# Editing a minibinder against a MarR family regulator

Our target was a MarR family transcriptional regulator from Anaerococcus.

Target sequence: MQEDKSLYIFKLFSVIRKVQGLNNQSFKDMKANGIKTAIFLFLIYEKNITQSIIVERMAVAKQTINNVIMELCENGYIKRISDEDDKRIKILELTDKGKSYADDFLKPLNDYNENLYDRLGEKKIKQMIEDFSNLAEILCQINKEGENE

Starting binder sequence: MSSVEETLEAFEEFLAEYLKSRGLTLNELTEDINIKAMRAFREKVGDSEDVAEVMAMAAIDFHFLNR

This is the structural model for those sequences.
Amino acid sequence: MQEDKSLYIFKLFSVIRKVQGLNNQSFKDMKANGIKTAIFLFLIYEKNITQSIIVERMAVAKQTINNVIMELCENGYIKRISDEDDKRIKILELTDKGKSYADDFLKPLNDYNENLYDRLGEKKIKQMIEDFSNLAEILCQINKEGENE
Amino acid sequence: MSSVEETLEAFEEFLAEYLKSRGLTLNELTEDINIKAMRAFREKVGDSEDVAEVMAMAAIDFHFLNR
């Protein structure tokens, strides 16, 4: 009984490792084309995305990104639009055909996330986010105290 | 263990050393610092399909989790 506190902390981190492992395996199966996945997510959730921004954010070889962008343009999934203020700047946007393709492409990821969300519920998810964020702050404080002393 | 998994582990170790050498902790990791670390890792280990996948995974995880 004299190590009950340590036992609970061991259990906590054991559960965290198990959750990460299970999620990583599911995510690995869905990330078979990670470059396209990242490009579609940038184009869906952000505005004023250029090819240069994608290259910068992904830290992947420029030629690799250029080849994927060219493929998506040639298939009619994305289009290049000149910026109104600087015509040298080409903004990338999904076409209507591209939006449909991206939705189908991302469907396994979205279905996984929605199923998990529906099973847990918004309230519990928000509580978990808060609790793990607080844990991270506590661990950071402990680490900083060890460095100062 | 797959080659992608080995590459991911190598990047995580690289990132930890990258931050430590700059007096930073994981709590101080920003998107700009993460991108610089990713680029430095790619320069060190070279360009391969496994590296490209790991960089794409890192970009997805960090960028969208810190919006």
């Amino acid at each position: 009984m004299q190590e009950d506190k340590s036992l609970y902390i061991f259990k906590l981190f054991s559960v965290i490792r198990k959750v990460q492992g299970l999620n990583n395996q599911s995510f690995k199966d869905m990330k078979a084309n990670g470059i396209k996945t990242a490009i579609f997510l940038f184009l869906i959730y952000e505005k004023n995305i250029t090819q240069s921004i994608i290259v910068e954010r992904m830290a992947v070889a420029k030629q690799t990104i250029n080849n994927v962008i060219m493929e998506l343009c040639e298939n009619g999934y994305i289009k290049r639009i000149s910026d109104e203020d600087d015509k040298r700047i080409k903004i990338l946007e999904l076409t209507d055909k591209g939006k449909s393709y991206a939705d189908d492409f991302l469907k396994p990821l979205n279905d996984y996330n929605e199923n998990l969300y529906d099973r847990l519920g918004e309230k519990k998810i928000k509580q978990m986010i808060e609790d793990f964020s607080n844990l991270a702050e506590i661990l950071c404080q402990i680490n900083k105290e060890g460095e100062n002393e | 263990m797959s080659s992608v998994e080995e590459t991911l582990e190598a990047f995580e170790e690289f990132l930890a050393e990258y931050l430590k050498s700059r007096g930073l902790t994981l709590n101080e990791l920003t998107e700009d610092i993460n991108i610089k670390a990713m680029r430095a890792f790619r320069e060190k280990v070279g360009d391969s399909e496994d590296v490209a996948e790991v960089m794409a995974m890192a970009a997805i995880d960090f960028h969208f989790l810190n919006r």

Every structure and every change in binding here was computed, and none was measured.

## Trial 1: Position 59

Once the binder had glutamate in place of Ala59, it was predicted to hold the target more loosely. The alanine, on the binder's third helix, had rested against target Met58, whereas the glutamate variant could not be placed reliably. A long, charged side chain probably fitted poorly beside that nonpolar neighbor. The starting design remained the parent sequence.

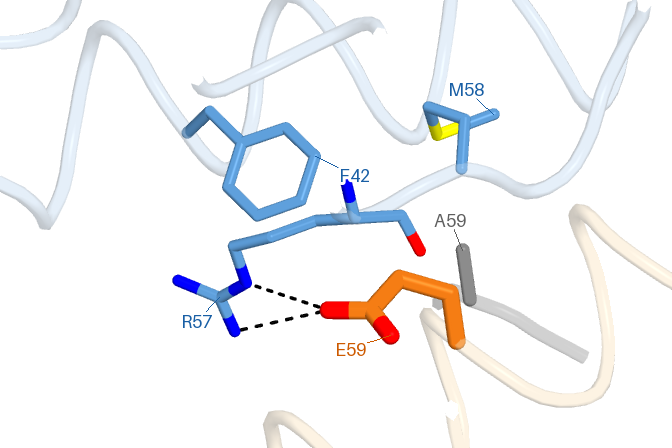
Glutamate in place of binder Ala59 near target Phe42, Arg57 and Met58, with the old side chain gray, the new one orange and target residues blue. Only one of the repeated predictions is pictured each time, with dashes for its possible hydrogen bonds; the text counts only contacts that most of the models share.

## Trial 2: Position 63

Introducing phenylalanine in place of His63 raised predicted binding greatly. The histidine, also on the third helix, had lain against target Phe42 and Glu46 and made hydrogen bonds to Glu46 and Arg57. Phenylalanine gave up those bonds, yet touched all three residues and reached target Tyr45 too.

Elsewhere, binder Glu5 lost its salt bridge to target Lys28, and binder Met38 and Met55 lost some packing. We can infer that a nonpolar ring beside the target's aromatic side chains outweighed these losses. This variant became the parent sequence.

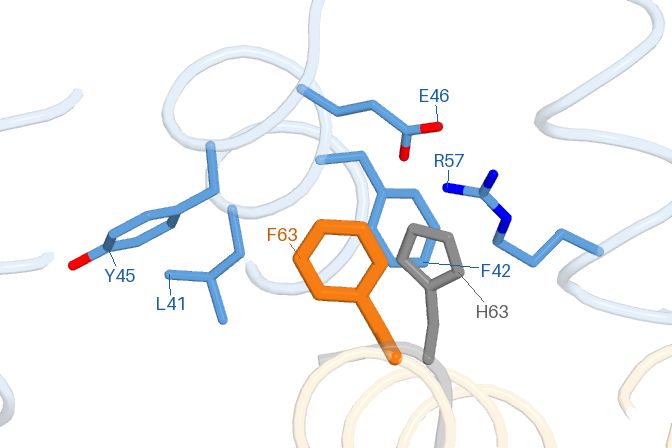
Phenylalanine in place of binder His63, with target Phe42, Tyr45, Glu46 and Arg57.

## Trial 3: Positions 26 and 63

Here's what lysine in place of Leu26 and serine in place of Phe63 did together: they lowered predicted affinity sharply. Binder Leu26 had sat in a loop without lasting target contact, while Phe63 had met the target's aromatic patch. No dependable bound arrangement emerged afterward. Losing the ring was the likelier cause, though the edits were not separated.

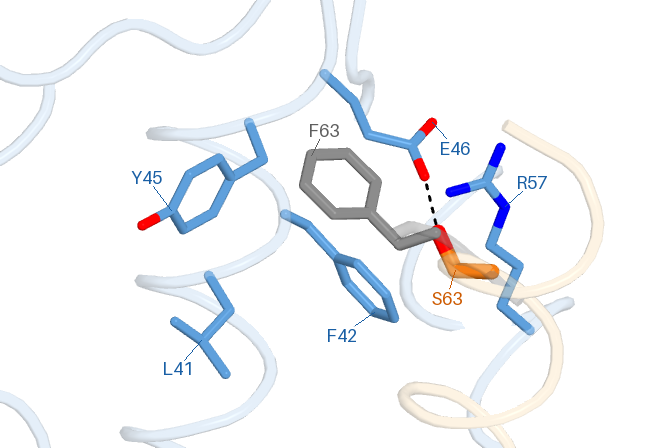
Serine in place of binder Phe63, with target Leu41, Phe42 and Tyr45.

## Trial 4: Position 67

With glycine in place of Arg67, the modelled binder bound more loosely. The arginine, the binder's last residue, had leaned on target Tyr45 and hydrogen-bonded to its backbone. Glycine kept no regular contact, which suggested that this end of the chain needed a side chain to reach the target.

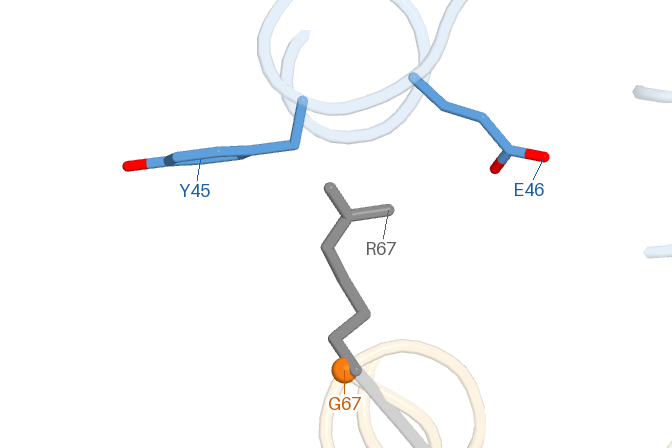
Glycine in place of binder Arg67, with target Tyr45 and Glu46.

## Trial 5: Position 63

Putting aspartate in place of Phe63 lowered predicted binding steeply. The ring had touched target Phe42, Tyr45, Glu46 and Arg57, but the variant's position on the target was uncertain. Aspartate offered little nonpolar surface, and its charge may also have been unwelcome near target Glu46.

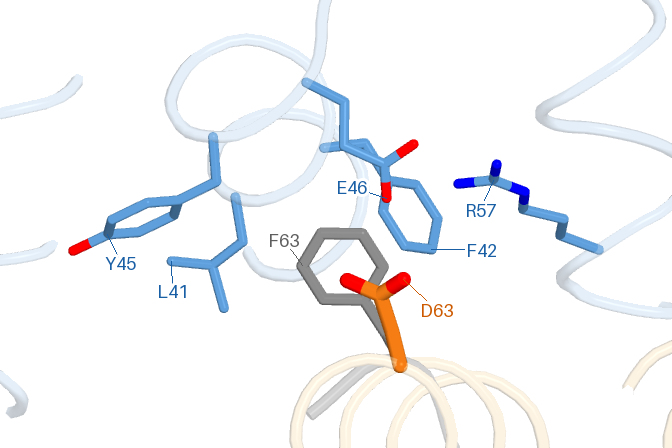
Aspartate in place of binder Phe63, with target Phe42, Tyr45 and Glu46.

## Trial 6: Positions 27 and 35

What did histidine in place of Asn27 and valine in place of Ile35 do? They left computed affinity about the same. Binder loop position 27 traded contact with target Cys140 for packing and a hydrogen bond with target Glu137. On the second helix, valine touched target Glu56 and Arg57, as isoleucine had. So the pair added a hydrogen bond without a net benefit, and it was not carried forward.

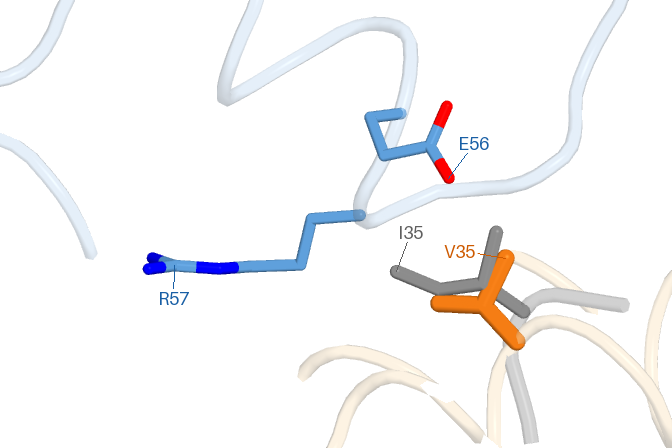
Valine in place of binder Ile35, with target Glu56 and Arg57.

## Trial 7: Position 26

Once phenylalanine stood in place of Leu26, the binder was predicted to bind much as before. Neither side chain engaged the target consistently from this loop. Meanwhile, binder Arg67 lost its hydrogen bond to target Tyr45 and came near the similarly charged target Arg57, with no evident net cost. The parent sequence kept its leucine.

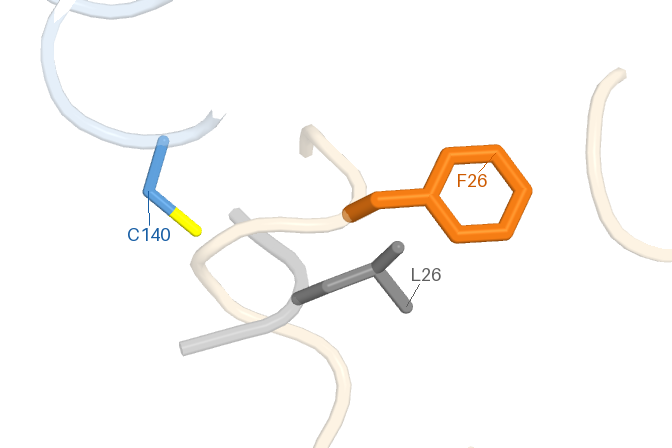
Phenylalanine in place of binder Leu26, with target Cys140.

## Trial 8: Position 31

Introducing aspartate in place of Glu31 reduced predicted binding. From the binder's second helix, glutamate had formed a salt bridge with target Arg57. Aspartate carried the same charge but was one carbon shorter, and it made no lasting contact, so reach apparently mattered. New packing of binder Thr25 on target Cys140 and binder Arg42 on target Ala59 did not make up the difference.

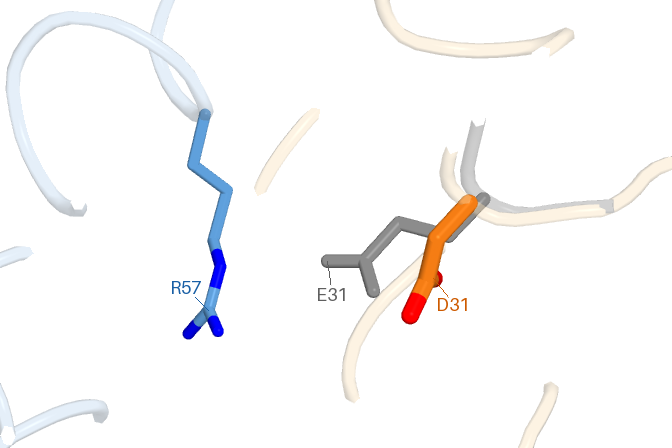
Aspartate in place of binder Glu31, with target Arg57.

## Trial 9: Position 63

Here's what asparagine in place of Phe63 did: it cut predicted affinity severely. The ring that had met target Phe42 and Tyr45 was gone, and no trustworthy complex was obtained. Asparagine was neutral, so charge alone seemed unlikely to explain the earlier aspartate result. Both had replaced a large nonpolar side chain with a small polar one.

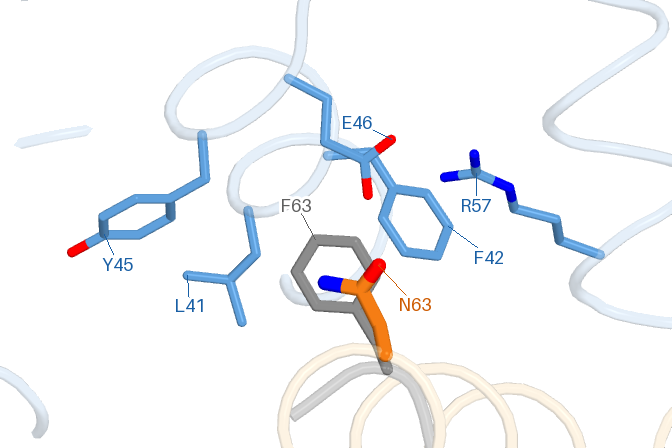
Asparagine in place of binder Phe63, with target Leu41, Phe42 and Tyr45.

## Trial 10: Positions 53 and 67

With valine in place of Glu53 and aspartate in place of Arg67, the binder's predicted grip loosened. On the third helix, glutamate had hydrogen-bonded to the backbone of target Gly34. Valine's side chain could not do that, and touched target Lys31 instead. The aspartate lost the arginine's hold on target Tyr45. Either loss, or both, could have been responsible.

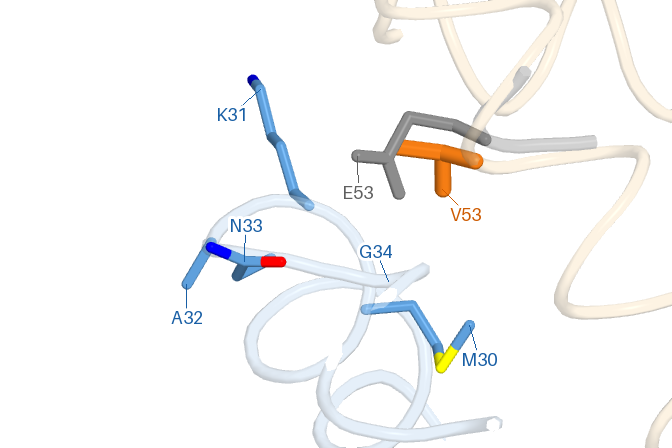
Valine in place of binder Glu53, with target Lys31 and Gly34.

## Trial 11: Position 57

Introducing glutamate in place of binder Met57 left predicted binding roughly intact. The methionine, on the third helix, had no regular partner on the target. Glutamate reached target Phe27 and formed a salt bridge with target Lys31. Those contacts did not explain the flat result, although the cost of taking water away from charges may have offset their attraction. The edit was not kept.

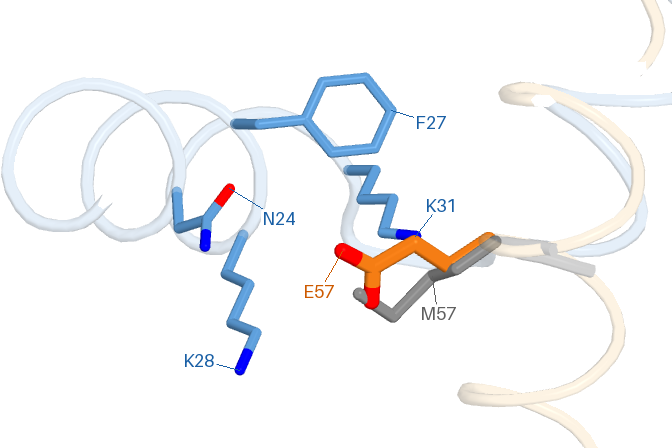
Glutamate in place of binder Met57, with target Phe27 and Lys31.

## Trial 12: Position 56

And glutamine in place of Ala56? It lowered modelled affinity. This third-helix alanine had sat against target Gly34, where the absence of a side chain allowed a close approach. Glutamine kept that contact and added target Met58, while binder Arg67 lost its hydrogen bond to target Tyr45. The longer side chain plausibly crowded a tight spot.

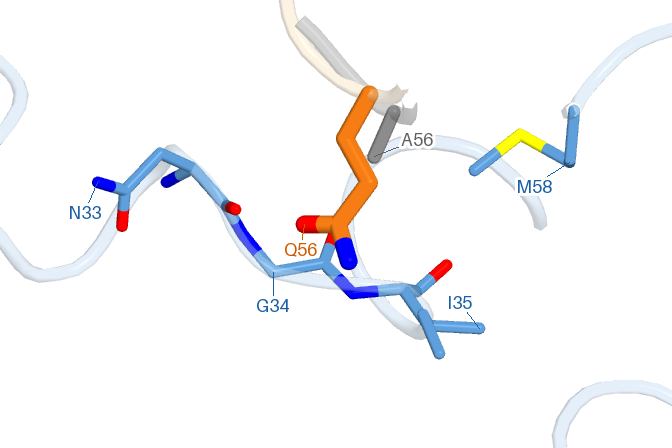
Glutamine in place of binder Ala56, with target Gly34, Ile35 and Met58.

## Trial 13: Position 59

Once serine stood in place of binder Ala59, the binder was predicted to bind more tightly. Serine touched target Arg57 and Met58, just as alanine had in the parent sequence, and binder Met38 regained contact with target Met58. No new hydrogen bond appeared, so the contacts left the gain largely unexplained. Serine was presumably small enough to fit where glutamate had not. It joined Phe63 in the parent sequence.

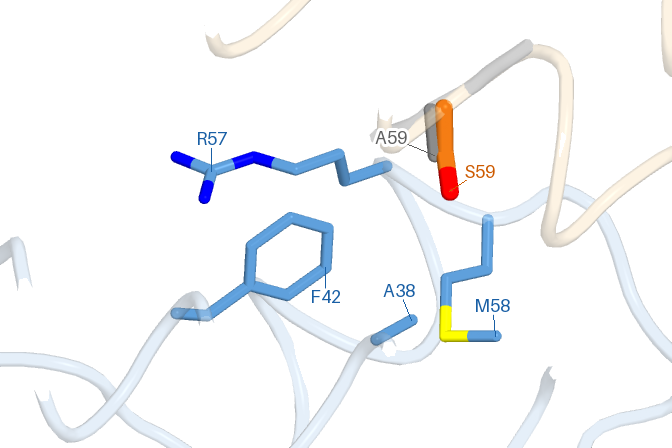
Serine in place of binder Ala59, with target Ala38, Phe42, Arg57 and Met58.

## Trial 14: Positions 56 and 63

Introducing valine in place of Ala56 and leucine in place of Phe63 lowered computed binding. Valine kept alanine's contacts with target Gly34 and Ile35 and added Asn33 and Met58. Leucine retained target Phe42 and Glu46 and gained Leu41, but missed Tyr45 and Arg57.

Nearby, binder Glu53 switched its hydrogen bond from target Gly34 to Asn33, and binder Ala52 and Met55 left target Val60. Extra bulk at 56 may have shifted the helix, or leucine may have covered the aromatic patch less well. This trial could not tell us which.

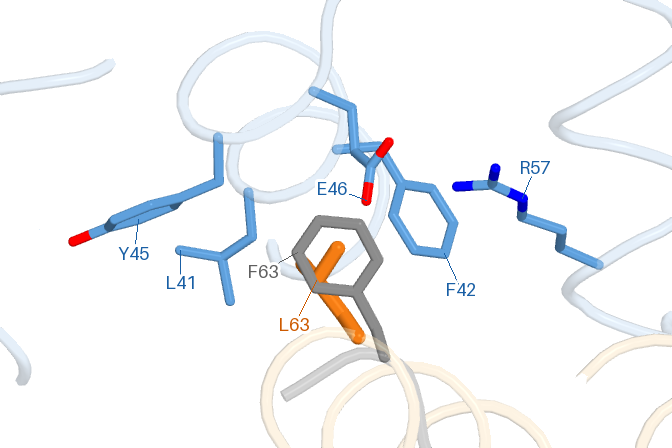
Leucine in place of binder Phe63, with target Leu41, Phe42, Tyr45 and Glu46.

## Trial 15: Positions 47 and 52

Here's what leucine in place of Asp47 and serine in place of Ala52 did: they reduced predicted affinity. From a binder loop, leucine settled against target Ala61, which aspartate had only grazed. Serine, on the third helix, kept alanine's contact with target Val60. However, binder Arg42 and Met55 both came away from that valine, and binder Phe63 left target Arg57. The local gain seemed outweighed by poorer packing elsewhere, with neither edit individually implicated.

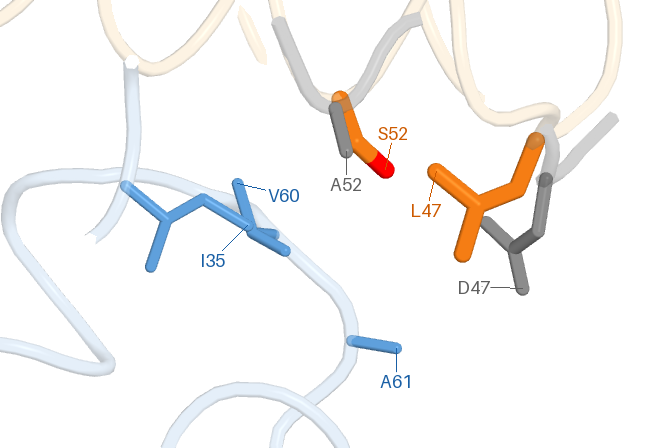
Leucine in place of binder Asp47 and serine in place of binder Ala52, with target Ile35, Val60 and Ala61.

## Trial 16: Position 56

With glutamine in place of Ala56, now alongside Ser59, the binder was predicted to bind far more loosely. Alanine had touched target Gly34 and Ile35. Glutamine lost Ile35, reached target Asn33 and Met58, and hydrogen-bonded to the Gly34 backbone. Binder Glu53 gave up its own bond to that backbone for one to Asn33, and binder Ala52 and Ser59 lost packing. Crowding again seemed likely, since the new contacts came as established ones disappeared.

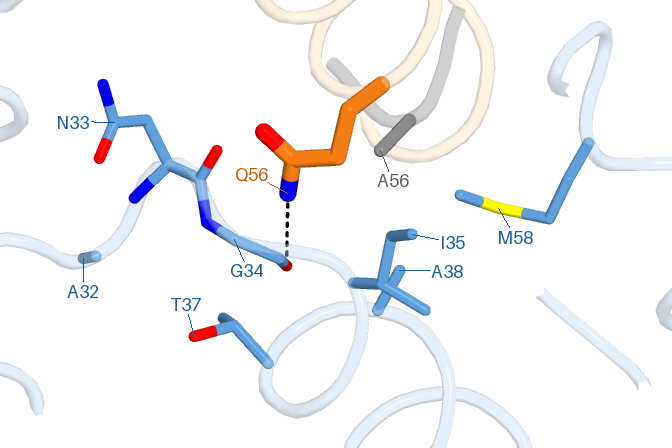
Glutamine in place of binder Ala56, with target Asn33, Gly34, Ile35 and Met58.

## Trial 17: Positions 38 and 55

Introducing lysine in place of Met38 and leucine in place of Met55 raised predicted binding. On the binder's second helix, Met38 had lain against target Met58 and Ala59. Lysine kept the Ala59 contact and hydrogen-bonded to the backbone of target Arg57, a role suited to a long carbon chain ending in an amino group. Leucine, on the third helix, preserved methionine's contact with target Val60.

Binder Arg42 also reached target Ala61, while binder Ala52, Ser59 and Phe63 shed some packing. The backbone bond offered a plausible explanation, but leucine could have contributed too. Both edits entered the parent sequence.

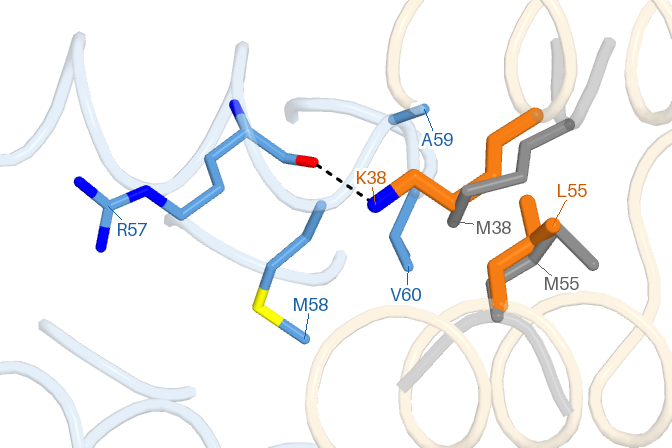
Lysine in place of binder Met38 and leucine in place of binder Met55, with target Arg57, Met58, Ala59 and Val60.

## Trial 18: Positions 21 and 38

Here's what glutamate in place of Ser21 and methionine in place of Lys38 did: they lowered expected affinity. Position 21, on the binder's first helix, had no persistent target contact either way. Methionine recovered contact with target Met58 but lost the bond to the target's Arg57 backbone, and binder Arg67 drew near that arginine's positive charge. This supported a role for lysine at 38, though an indirect effect of the glutamate remained possible. Neither edit was kept.

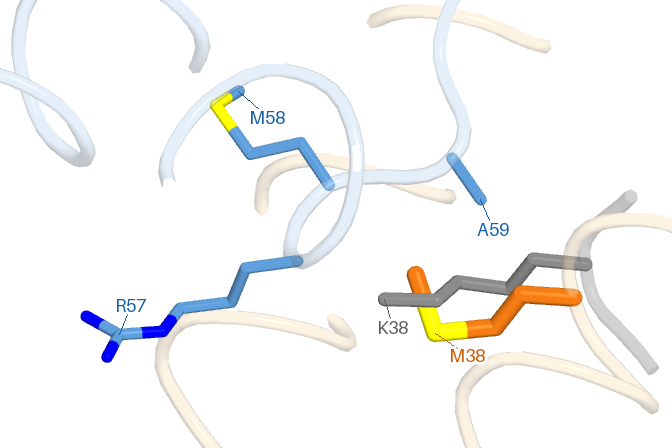
Methionine in place of binder Lys38, with target Arg57, Met58 and Ala59.

## What this target wanted from a binder

The best design came from trial 17, carrying Lys38, Leu55, Ser59 and Phe63. Its interface was modelled with confidence, and its predicted binding was far better than the starting design's.

Final binder sequence: MSSVEETLEAFEEFLAEYLKSRGLTLNELTEDINIKAKRAFREKVGDSEDVAEVLAMASIDFFFLNR

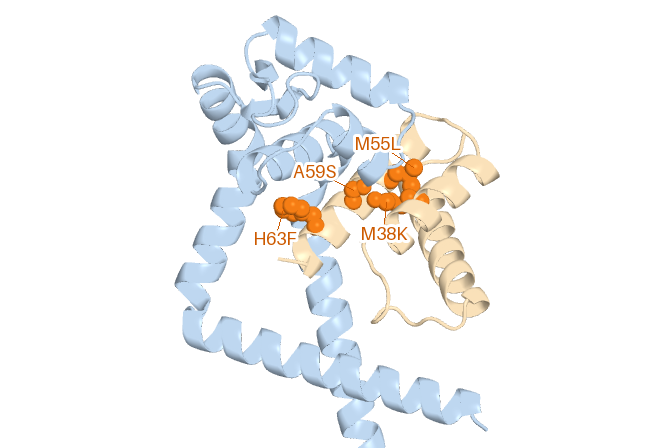
The whole final complex, with the target pale blue, the binder pale orange and side chains that differ from the start as orange spheres.

So what did the predictions favor? Above all, they favored a nonpolar aromatic ring at binder position 63, against target Leu41, Phe42, Tyr45 and Glu46. Binder Ile60 and Phe64 extended that nonpolar face, though neither was varied. Along the same helix, small side chains fared best at the close approaches: alanine at 56, opposite target Gly34, and serine at 59.

Around that core, the predictions favored polar side chains with reach. Binder Glu31 paired with the charge of target Arg57, and binder Lys38 bonded to its backbone, although lysine's gain came together with Leu55 against target Val60. Binder Arg42 and Glu53 supplied further bonds to the target's backbone. Arginine was also preferred to glycine at 67, even though it lacked a lasting contact in the final complex.

The predictions argued against small polar residues at binder position 63, glutamine's bulk at 56, glutamate at 59 and a shortened acid at 31. Added contacts at the edges brought no evident gain, and new contacts often failed to compensate for those lost around them.